Student: The target is Mediator of RNA polymerase II transcription subunit 31, from Coccomyxa: MAALPDERRRFELELEFINSLANPQYVQWIAQTYGNDTSFLEYLQYLLYWKQPQFAKYIIYPHSLHFLGLLQSPEFRTAVALAPVRELIENQQFFMWQHFRKDRELSHEGSNASADQR

The starting nanobody, numbered sequentially along its chain, is: EVQLVESGGGLVQPGGSLRLSCAASGGTLGNSPIGWFRQAPGKEREFVAAISKKFGIIAYADSVKGRFTISADNSKNTAYLQMNSLKPEDTAVYYCAKAIEVNTYDWGQGTLVTVSS

Backbone model:
Amino acid sequence: MAALPDERRRFELELEFINSLANPQYVQWIAQTYGNDTSFLEYLQYLLYWKQPQFAKYIIYPHSLHFLGLLQSPEFRTAVALAPVRELIENQQFFMWQHFRKDRELSHEGSNASADQR
Amino acid sequence: EVQLVESGGGLVQPGGSLRLSCAASGGTLGNSPIGWFRQAPGKEREFVAAISKKFGIIAYADSVKGRFTISADNSKNTAYLQMNSLKPEDTAVYYCAKAIEVNTYDWGQGTLVTVSS
């Protein structure tokens, strides 16, 4: 059986999905649409393994992993699902998290896949 | 049962300011997201502002950005809405809401804000 090709396909699909979490509009849509869907929430929890250094290095947008972590919280899903939070999430959270992430980057080994913050 | 009581509404001239309070009793605001909504006569209820201190999320409707400020003080179990540069179109009953689940809220009874000359 071609387990390696299937595992590569799964890896690529998961990576593509996680990188899409860099888009706050998509994060809000996920919370509004699937915020109470138990199967989807279990899938998000399964994806947390991408936070391990050997997987995190492939993430193009490092805040994708941060949003993945936040989506685990029912409180975050209810907060981001409030309309119209999209624009403020993009501005306030991104800038606040840039400052937080800048401080944390000195302590994060293997986060080289993180994009250099501009 | 958590009960939310809004206060601080009243009559104010255009350009004036008011501060609304939303006090919780019978329970805590805790880490729940808190929102302010308003409903003008003959209109549907609309979103005004939301805060989640746990996640550092603050959001405003476009119509109030730069004029209104939401905050919460967990030690007083109270959320606030500071309203500056008030306009006649801000006239409405203002409600606070505690988010229970996605799109599910506990509501207060409302406080009337009237902005007129």

Tutor: Every structure and effect here is computed by a prediction model rather than measured.

Student: In the binder's CDR2, S52 grazes target A79, and F55 packs against target L70, S73, E75 and F76. Does S52K/F55M gain or lose affinity?

Tutor: It loses predicted affinity, and no reliable pose emerges. Lysine may crowd the interface, or methionine may cover less than the ring does; the pair doesn't separate them.

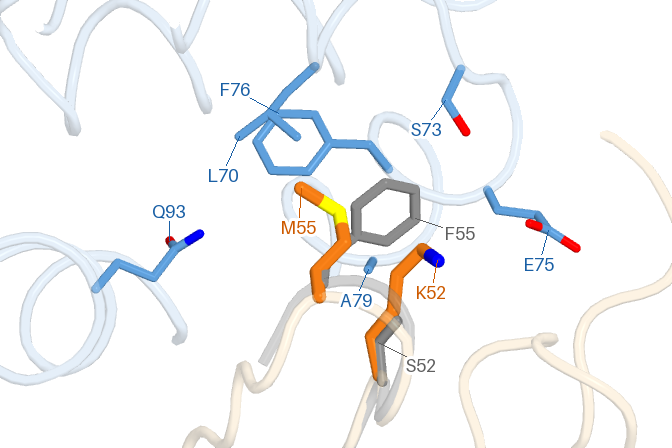
S52K/F55M overlaid on the earlier pose near target L70, E75, F76 and A79, with old side chains gray, new ones orange and target residues blue. Dashes in these pictures mark polar contacts in a single prediction; the description keeps to bonds found in a majority of the models.

Student: N31 in CDR1 brushes target E75, and V102 in CDR3 rests on target G35 and R77. Would N31F/V102Y tighten or loosen the grip?

Tutor: Loosen it, the model predicts, leaving the binder's placement uncertain. Both substitutions add large rings, and either could be too bulky.

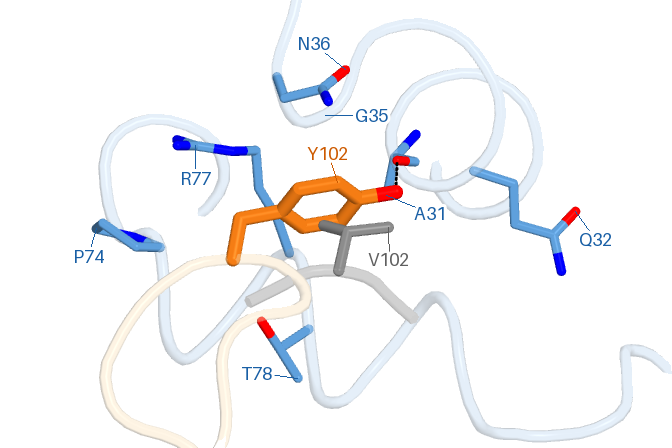
V102Y near target G35, N36 and R77.

Student: P33 in CDR1 lies against target T78 and A79, F55 against the patch around target F76, and E101 in CDR3 skims target N36 and T78. Does P33D/F55L/E101V leave affinity intact?

Tutor: No, predicted affinity drops, with no dependable pose. A charge against largely nonpolar groups or the loss of the ring could be responsible, but nothing is isolated.

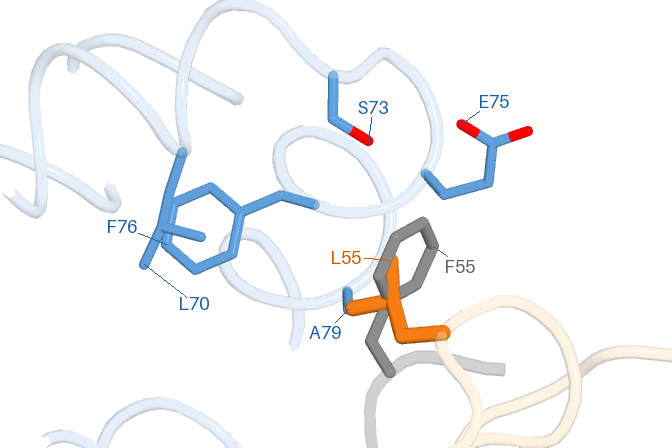
F55L near target L70, S73, E75 and F76.

Student: A59 in CDR2 contacts target L88, while N103 in CDR3 just reaches target Q32. Tell me whether A59Y/N103T gains or loses affinity.

Tutor: Neither; predicted affinity is about the same. Y59 keeps target L88 and adds A83, and T103 remains peripheral. The pose shifts, gaining packing on target L82 and E87 but breaking binder K65's salt bridge to E87, so the changes may cancel.

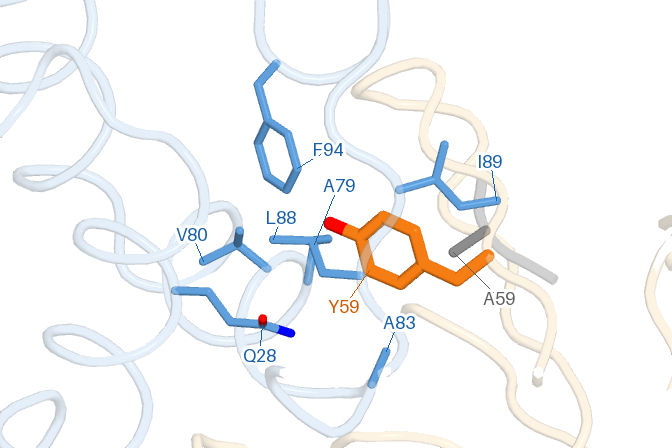
A59Y near target A83 and L88.

Student: S32 in CDR1 has only slight contact with target E75. Would S32G tighten or loosen the grip?

Tutor: Neither, likely. G32 makes no lasting contact, and modelled gains elsewhere, including binder I57 against target A79, bring no clear benefit. The serine seems dispensable, but the starting design remains the best so far.

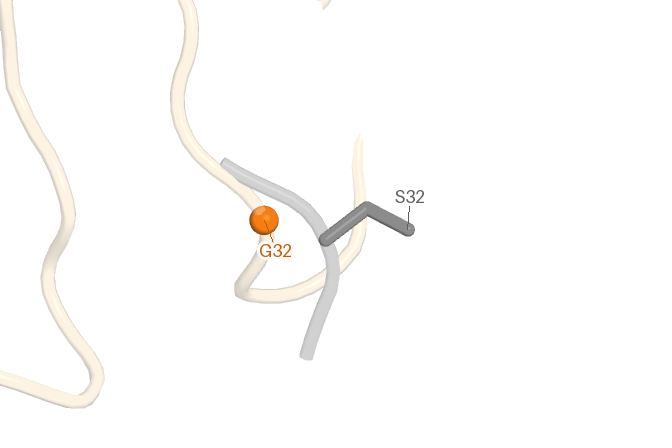
S32G, with no target residue close enough to draw.

Student: I57 in CDR2 leans on target F76. Does I57R leave affinity intact?

Tutor: No, computed affinity drops, and the model finds no convincing pose. Isoleucine suits a phenylalanine neighbour, whereas a long, charged arginine is probably costly to bury there.

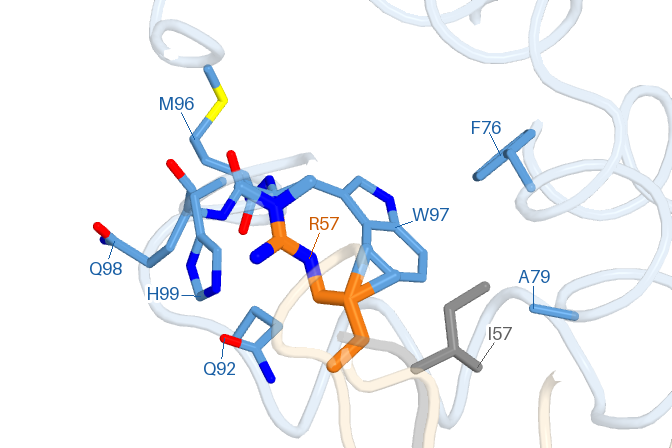
I57R near target F76, A79 and Q92.

Student: Back to S52 and its light contact with target A79: does S52R alone gain or lose affinity?

Tutor: It loses predicted affinity, without a settled pose. Although target E75 offers an opposite charge nearby, there may be too little room for arginine.

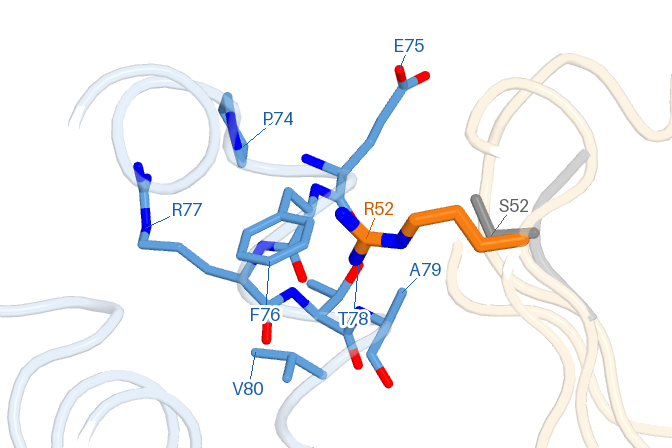
S52R overlaid on the earlier pose near target E75, F76 and A79.

Student: S32 and S52 graze target E75 and A79 respectively, and V102 sits on target G35 and R77. Would S32G/S52Y/V102I tighten or loosen the grip?

Tutor: The prediction is a looser grip and no trustworthy pose. S32G alone is neutral, so suspicion falls on the others. Tyrosine would fit the idea of crowding at 52, though V102I may contribute.

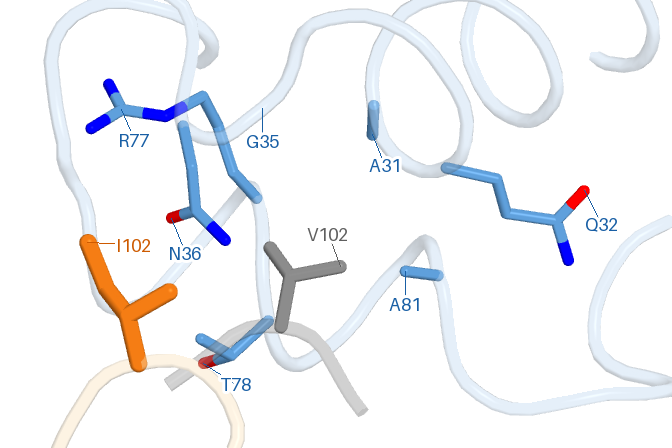
V102I overlaid on the earlier pose near target G35, N36 and R77.

Student: F55 packs against target L70, S73, E75 and F76. Does F55Y leave affinity intact?

Tutor: Yes, predicted affinity is essentially intact. The ring retains target L70, E75 and F76, and tyrosine hydrogen-bonds to S73. That bond may merely repay the cost of taking a hydroxyl out of water. F55 stays.

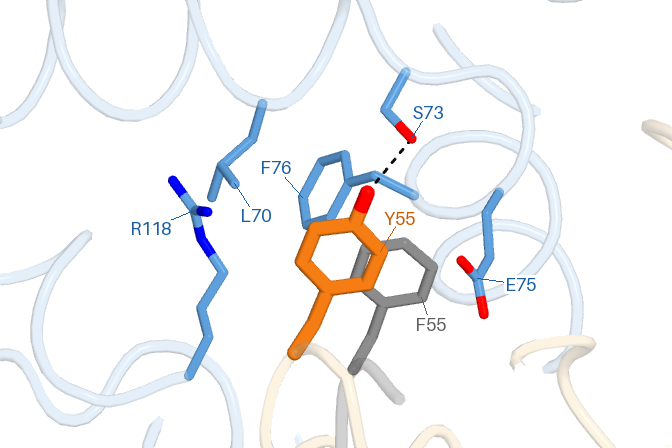
F55Y near target L70, S73, E75 and F76.

Student: N31 only brushes target E75. Tell me whether N31S gains or loses affinity.

Tutor: It gains predicted affinity and becomes the best design so far. S31 has no stable contact itself. Binder A50 now packs on target L82 and binder F55 on target A79, while binder K54 loses its salt bridge to target E75. The benefit seems indirect, perhaps from the loops seating differently.

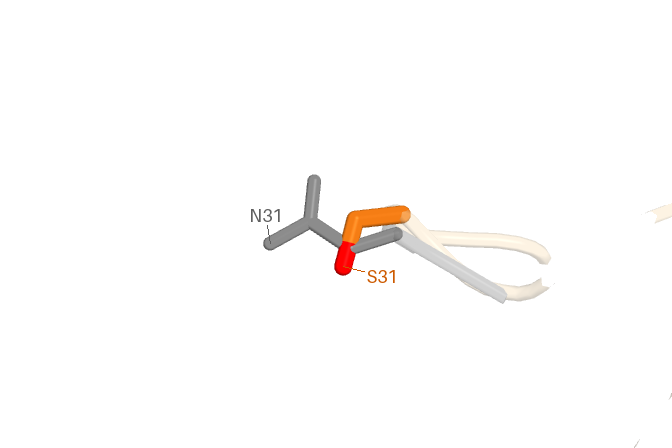
N31S, with the old binder overlaid on the new pose and no target residue close enough to draw.

Student: Now with S31 in place, P33 rests on target T78 and A79, G56 in CDR2 skims target N91, and I100 in CDR3 skims target T78. Would P33V/G56S/I100M tighten or loosen the grip?

Tutor: Tighten it, by prediction, so all three carry forward. V33 packs on target A79, while S56 and M100 make no consistent contact. In a shifted pose, binder S31 hydrogen-bonds to target E75, binder K54 packs against it, and binder F47 takes over target L82 from binder F37 and A50. Replacing proline might let CDR1 adjust, but no substitution can take sole credit.

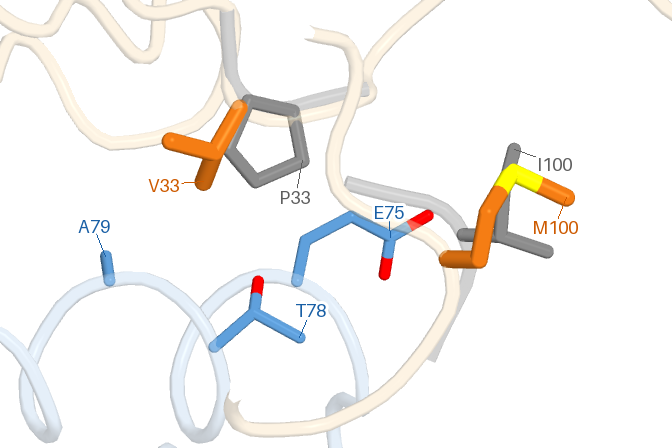
P33V and I100M near target E75, T78 and A79, with the old binder overlaid on the new pose.

Student: M100 has no regular partner, and E101 lies against target N36. Does M100P/E101R leave affinity intact?

Tutor: Yes, computed affinity changes little, and neither is kept. P100 grazes target P74 and T78, and R101 grazes target N36 and T78. As the pose moves, target E75 trades its bonds with binder S31 and K54 for one with binder S52, perhaps an even exchange.

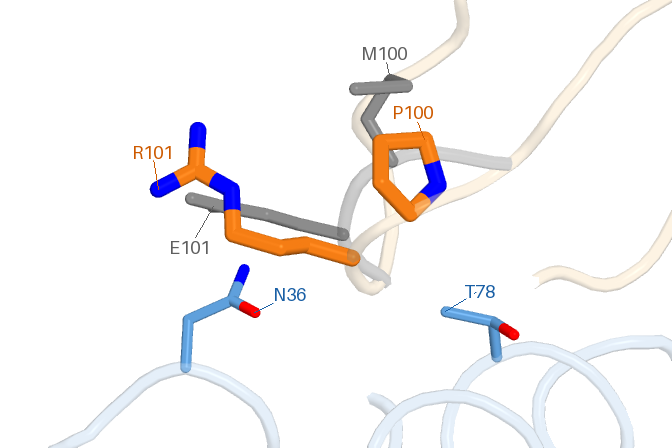
M100P/E101R near target N36 and T78.

Student: S32 still brushes target E75, and M100 is without a partner. Does S32G/M100D gain or lose affinity?

Tutor: It gains predicted affinity, making it the best design so far. The pose shifts, and target E75 hydrogen-bonds to the binder's G32 backbone and S52 instead of bonding with S31 and K54. Binder E101 gains a backbone hydrogen bond to target T78, while D100 only lightly touches target P74, E75 and T78. S32G was neutral earlier, so the gain may depend on D100 or the other intervening changes.

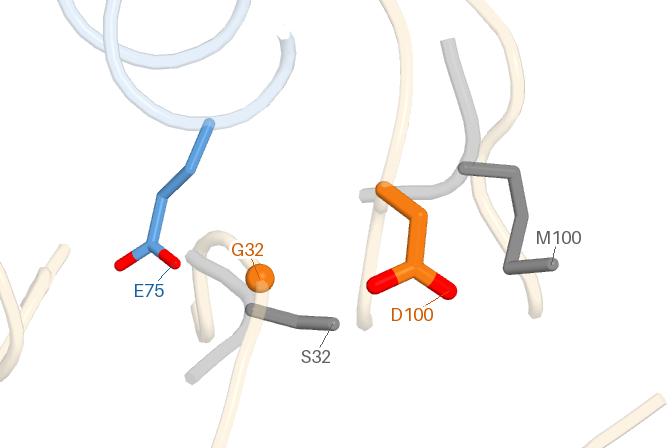
S32G/M100D near target E75, with the old binder overlaid on the new pose.

Student: S31 now grazes target E75, and S52 hydrogen-bonds to it. V102 packs on target R77 and makes backbone hydrogen bonds with target N36 and T78. Would S31D/S52G/V102A tighten or loosen the grip?

Tutor: Loosen it greatly, the model predicts. D31 and G52 make no lasting contact, A102 hardly reaches target N36, and the altered pose loses binder G32's bond to target E75. Trimming side chains probably weakens both anchors, and D31 may repel E75.

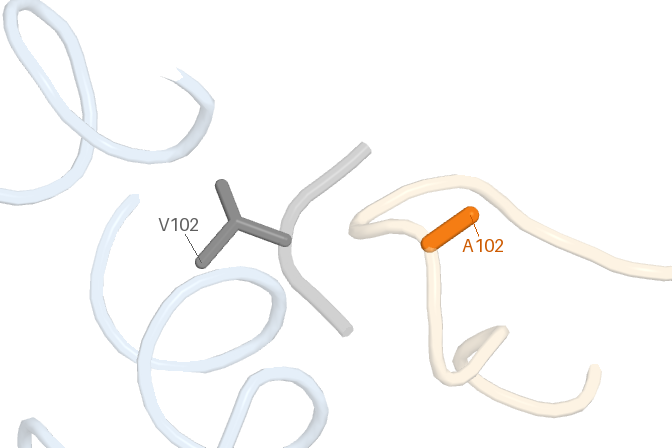
V102A, with the old binder overlaid on the new pose and no target residue close enough to draw.

Student: S52 bonds to target E75, while Y105 in CDR3 skims target T78 and L82. Does S52D/Y105V leave affinity intact?

Tutor: No, predicted affinity drops sharply, with no reliable pose. Aspartate replaces a hydrogen-bond donor with a negative charge facing glutamate, a likely clash, though losing the tyrosine could also matter.

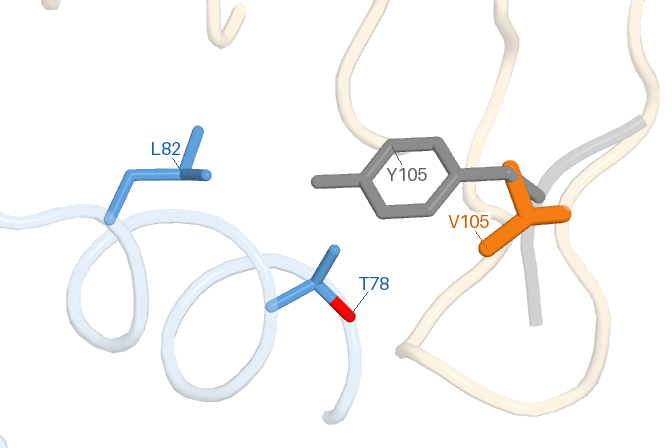
Y105V overlaid on the earlier pose near target T78 and L82.

Student: A50 in CDR2 just touches target L82, and S52 holds target E75. Tell me whether A50K/S52G gains or loses affinity.

Tutor: It loses a great deal of predicted affinity, and the placement becomes uncertain. Glycine removes the hydroxyl serving E75, and lysine may force charge and bulk against leucine.

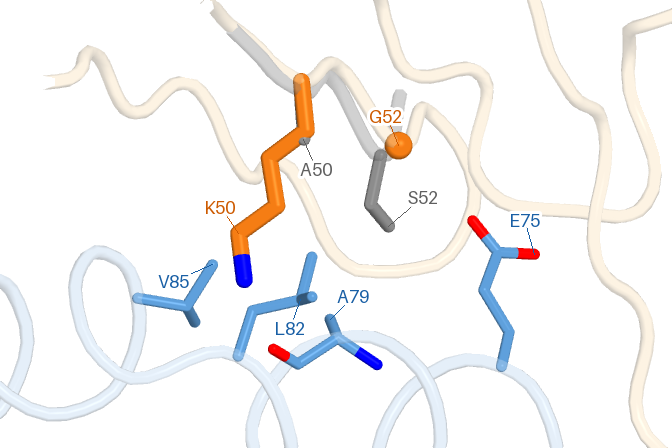
A50K/S52G overlaid on the earlier pose near target E75, A79, L82 and V85.

Student: S31 brushes target E75, S56 has no steady partner, and Y105 brushes target T78 and L82. Would S31V/S56F/Y105K tighten or loosen the grip?

Tutor: It is expected to loosen it severely, and no convincing pose appears. Such slight contacts don't explain the loss; these residues may support the loops' shapes.

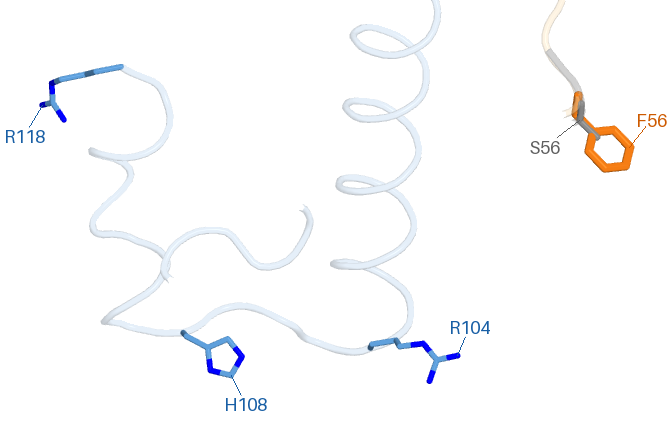
S56F near target R104, H108 and R118.

Student: A59 now packs on target P84 and V85, and D100 grazes target P74, E75 and T78. Does A59L/D100I leave affinity intact?

Tutor: No, computed affinity falls steeply. L59 only skims target L82, and I100 has no stable contact. The pose shifts, breaking the binder's backbone bonds from G32 to target E75 and from E101 to target T78. Tyrosine was tolerated at 59 in an earlier design, so bulk alone is a doubtful explanation.

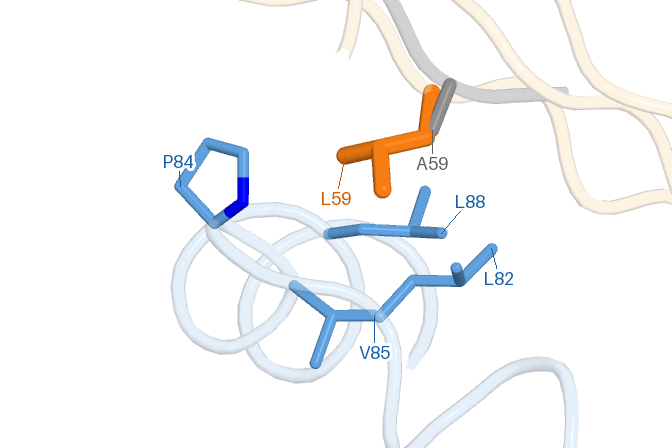
A59L near target L82, P84, V85 and L88.

Student: I57 rests on target F76 and V85, and D100 grazes target P74, E75 and T78. Does I57Y/D100I gain or lose affinity?

Tutor: It loses predicted affinity. Y57 spreads onto target A79, L88 and I89 as well, but I100 makes no lasting contact, and in the shifted pose target E75 loses binder G32 and S52 while regaining the K54 salt bridge. Both D100I mutants lose the G32 bond, suggesting that aspartate helps maintain this arrangement.

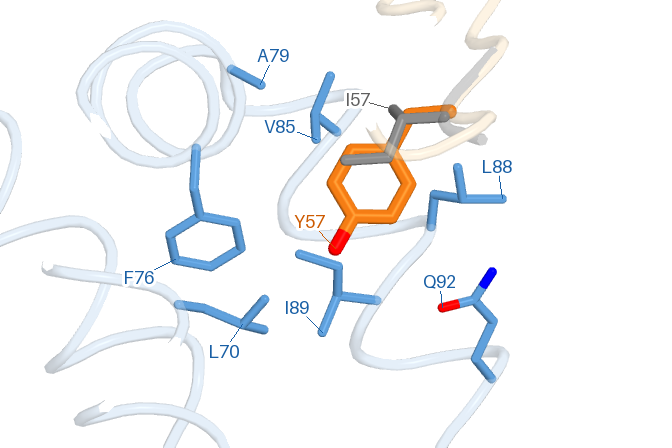
I57Y near target F76, A79, V85, L88 and I89.

Student: Which design is best overall?

Tutor: The one carrying N31S/S32G/P33V/G56S/I100D, with a confidently modelled interface and far better predicted binding than the start: EVQLVESGGGLVQPGGSLRLSCAASGGTLGSGVIGWFRQAPGKEREFVAAISKKFSIIAYADSVKGRFTISADNSKNTAYLQMNSLKPEDTAVYYCAKADEVNTYDWGQGTLVTVSS

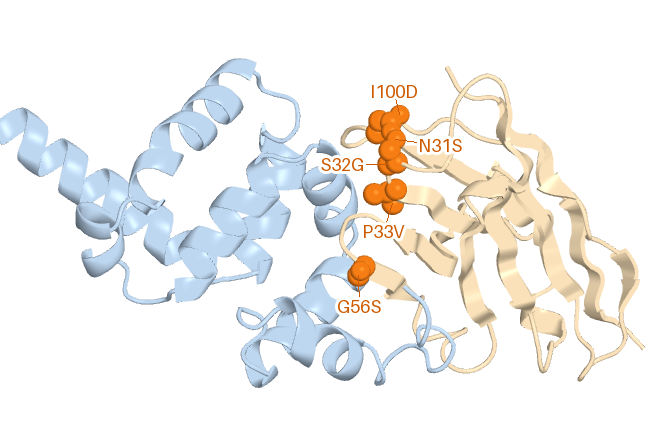
The final complex, with the target pale blue, the binder pale orange and side chains differing from the start as orange spheres.

Student: What does this target want from a binder?

Tutor: The predictions favor hydrogen bonds to target E75 from the binder's G32 backbone and a small serine at 52, ahead of the K54 salt bridge. They favor an aromatic ring at binder 55, phenylalanine or tyrosine, against target L70 and F76. Nonpolar binder residues V33, F47, I57 and A59 cover the stretch from target F76 to V85.

In CDR3, binder E101 and V102 make backbone bonds to target T78, and V102 also holds target N36 and R77. Serine at binder 31 and probably aspartate at 100 are favored despite little direct contact.

The predictions argue against arginine at binder 52 or 57. More tentatively, since these changes came in combinations, they disfavor other replacements of S52, nonaromatic residues at 55, replacing V102 or Y105, and returning 100 to isoleucine.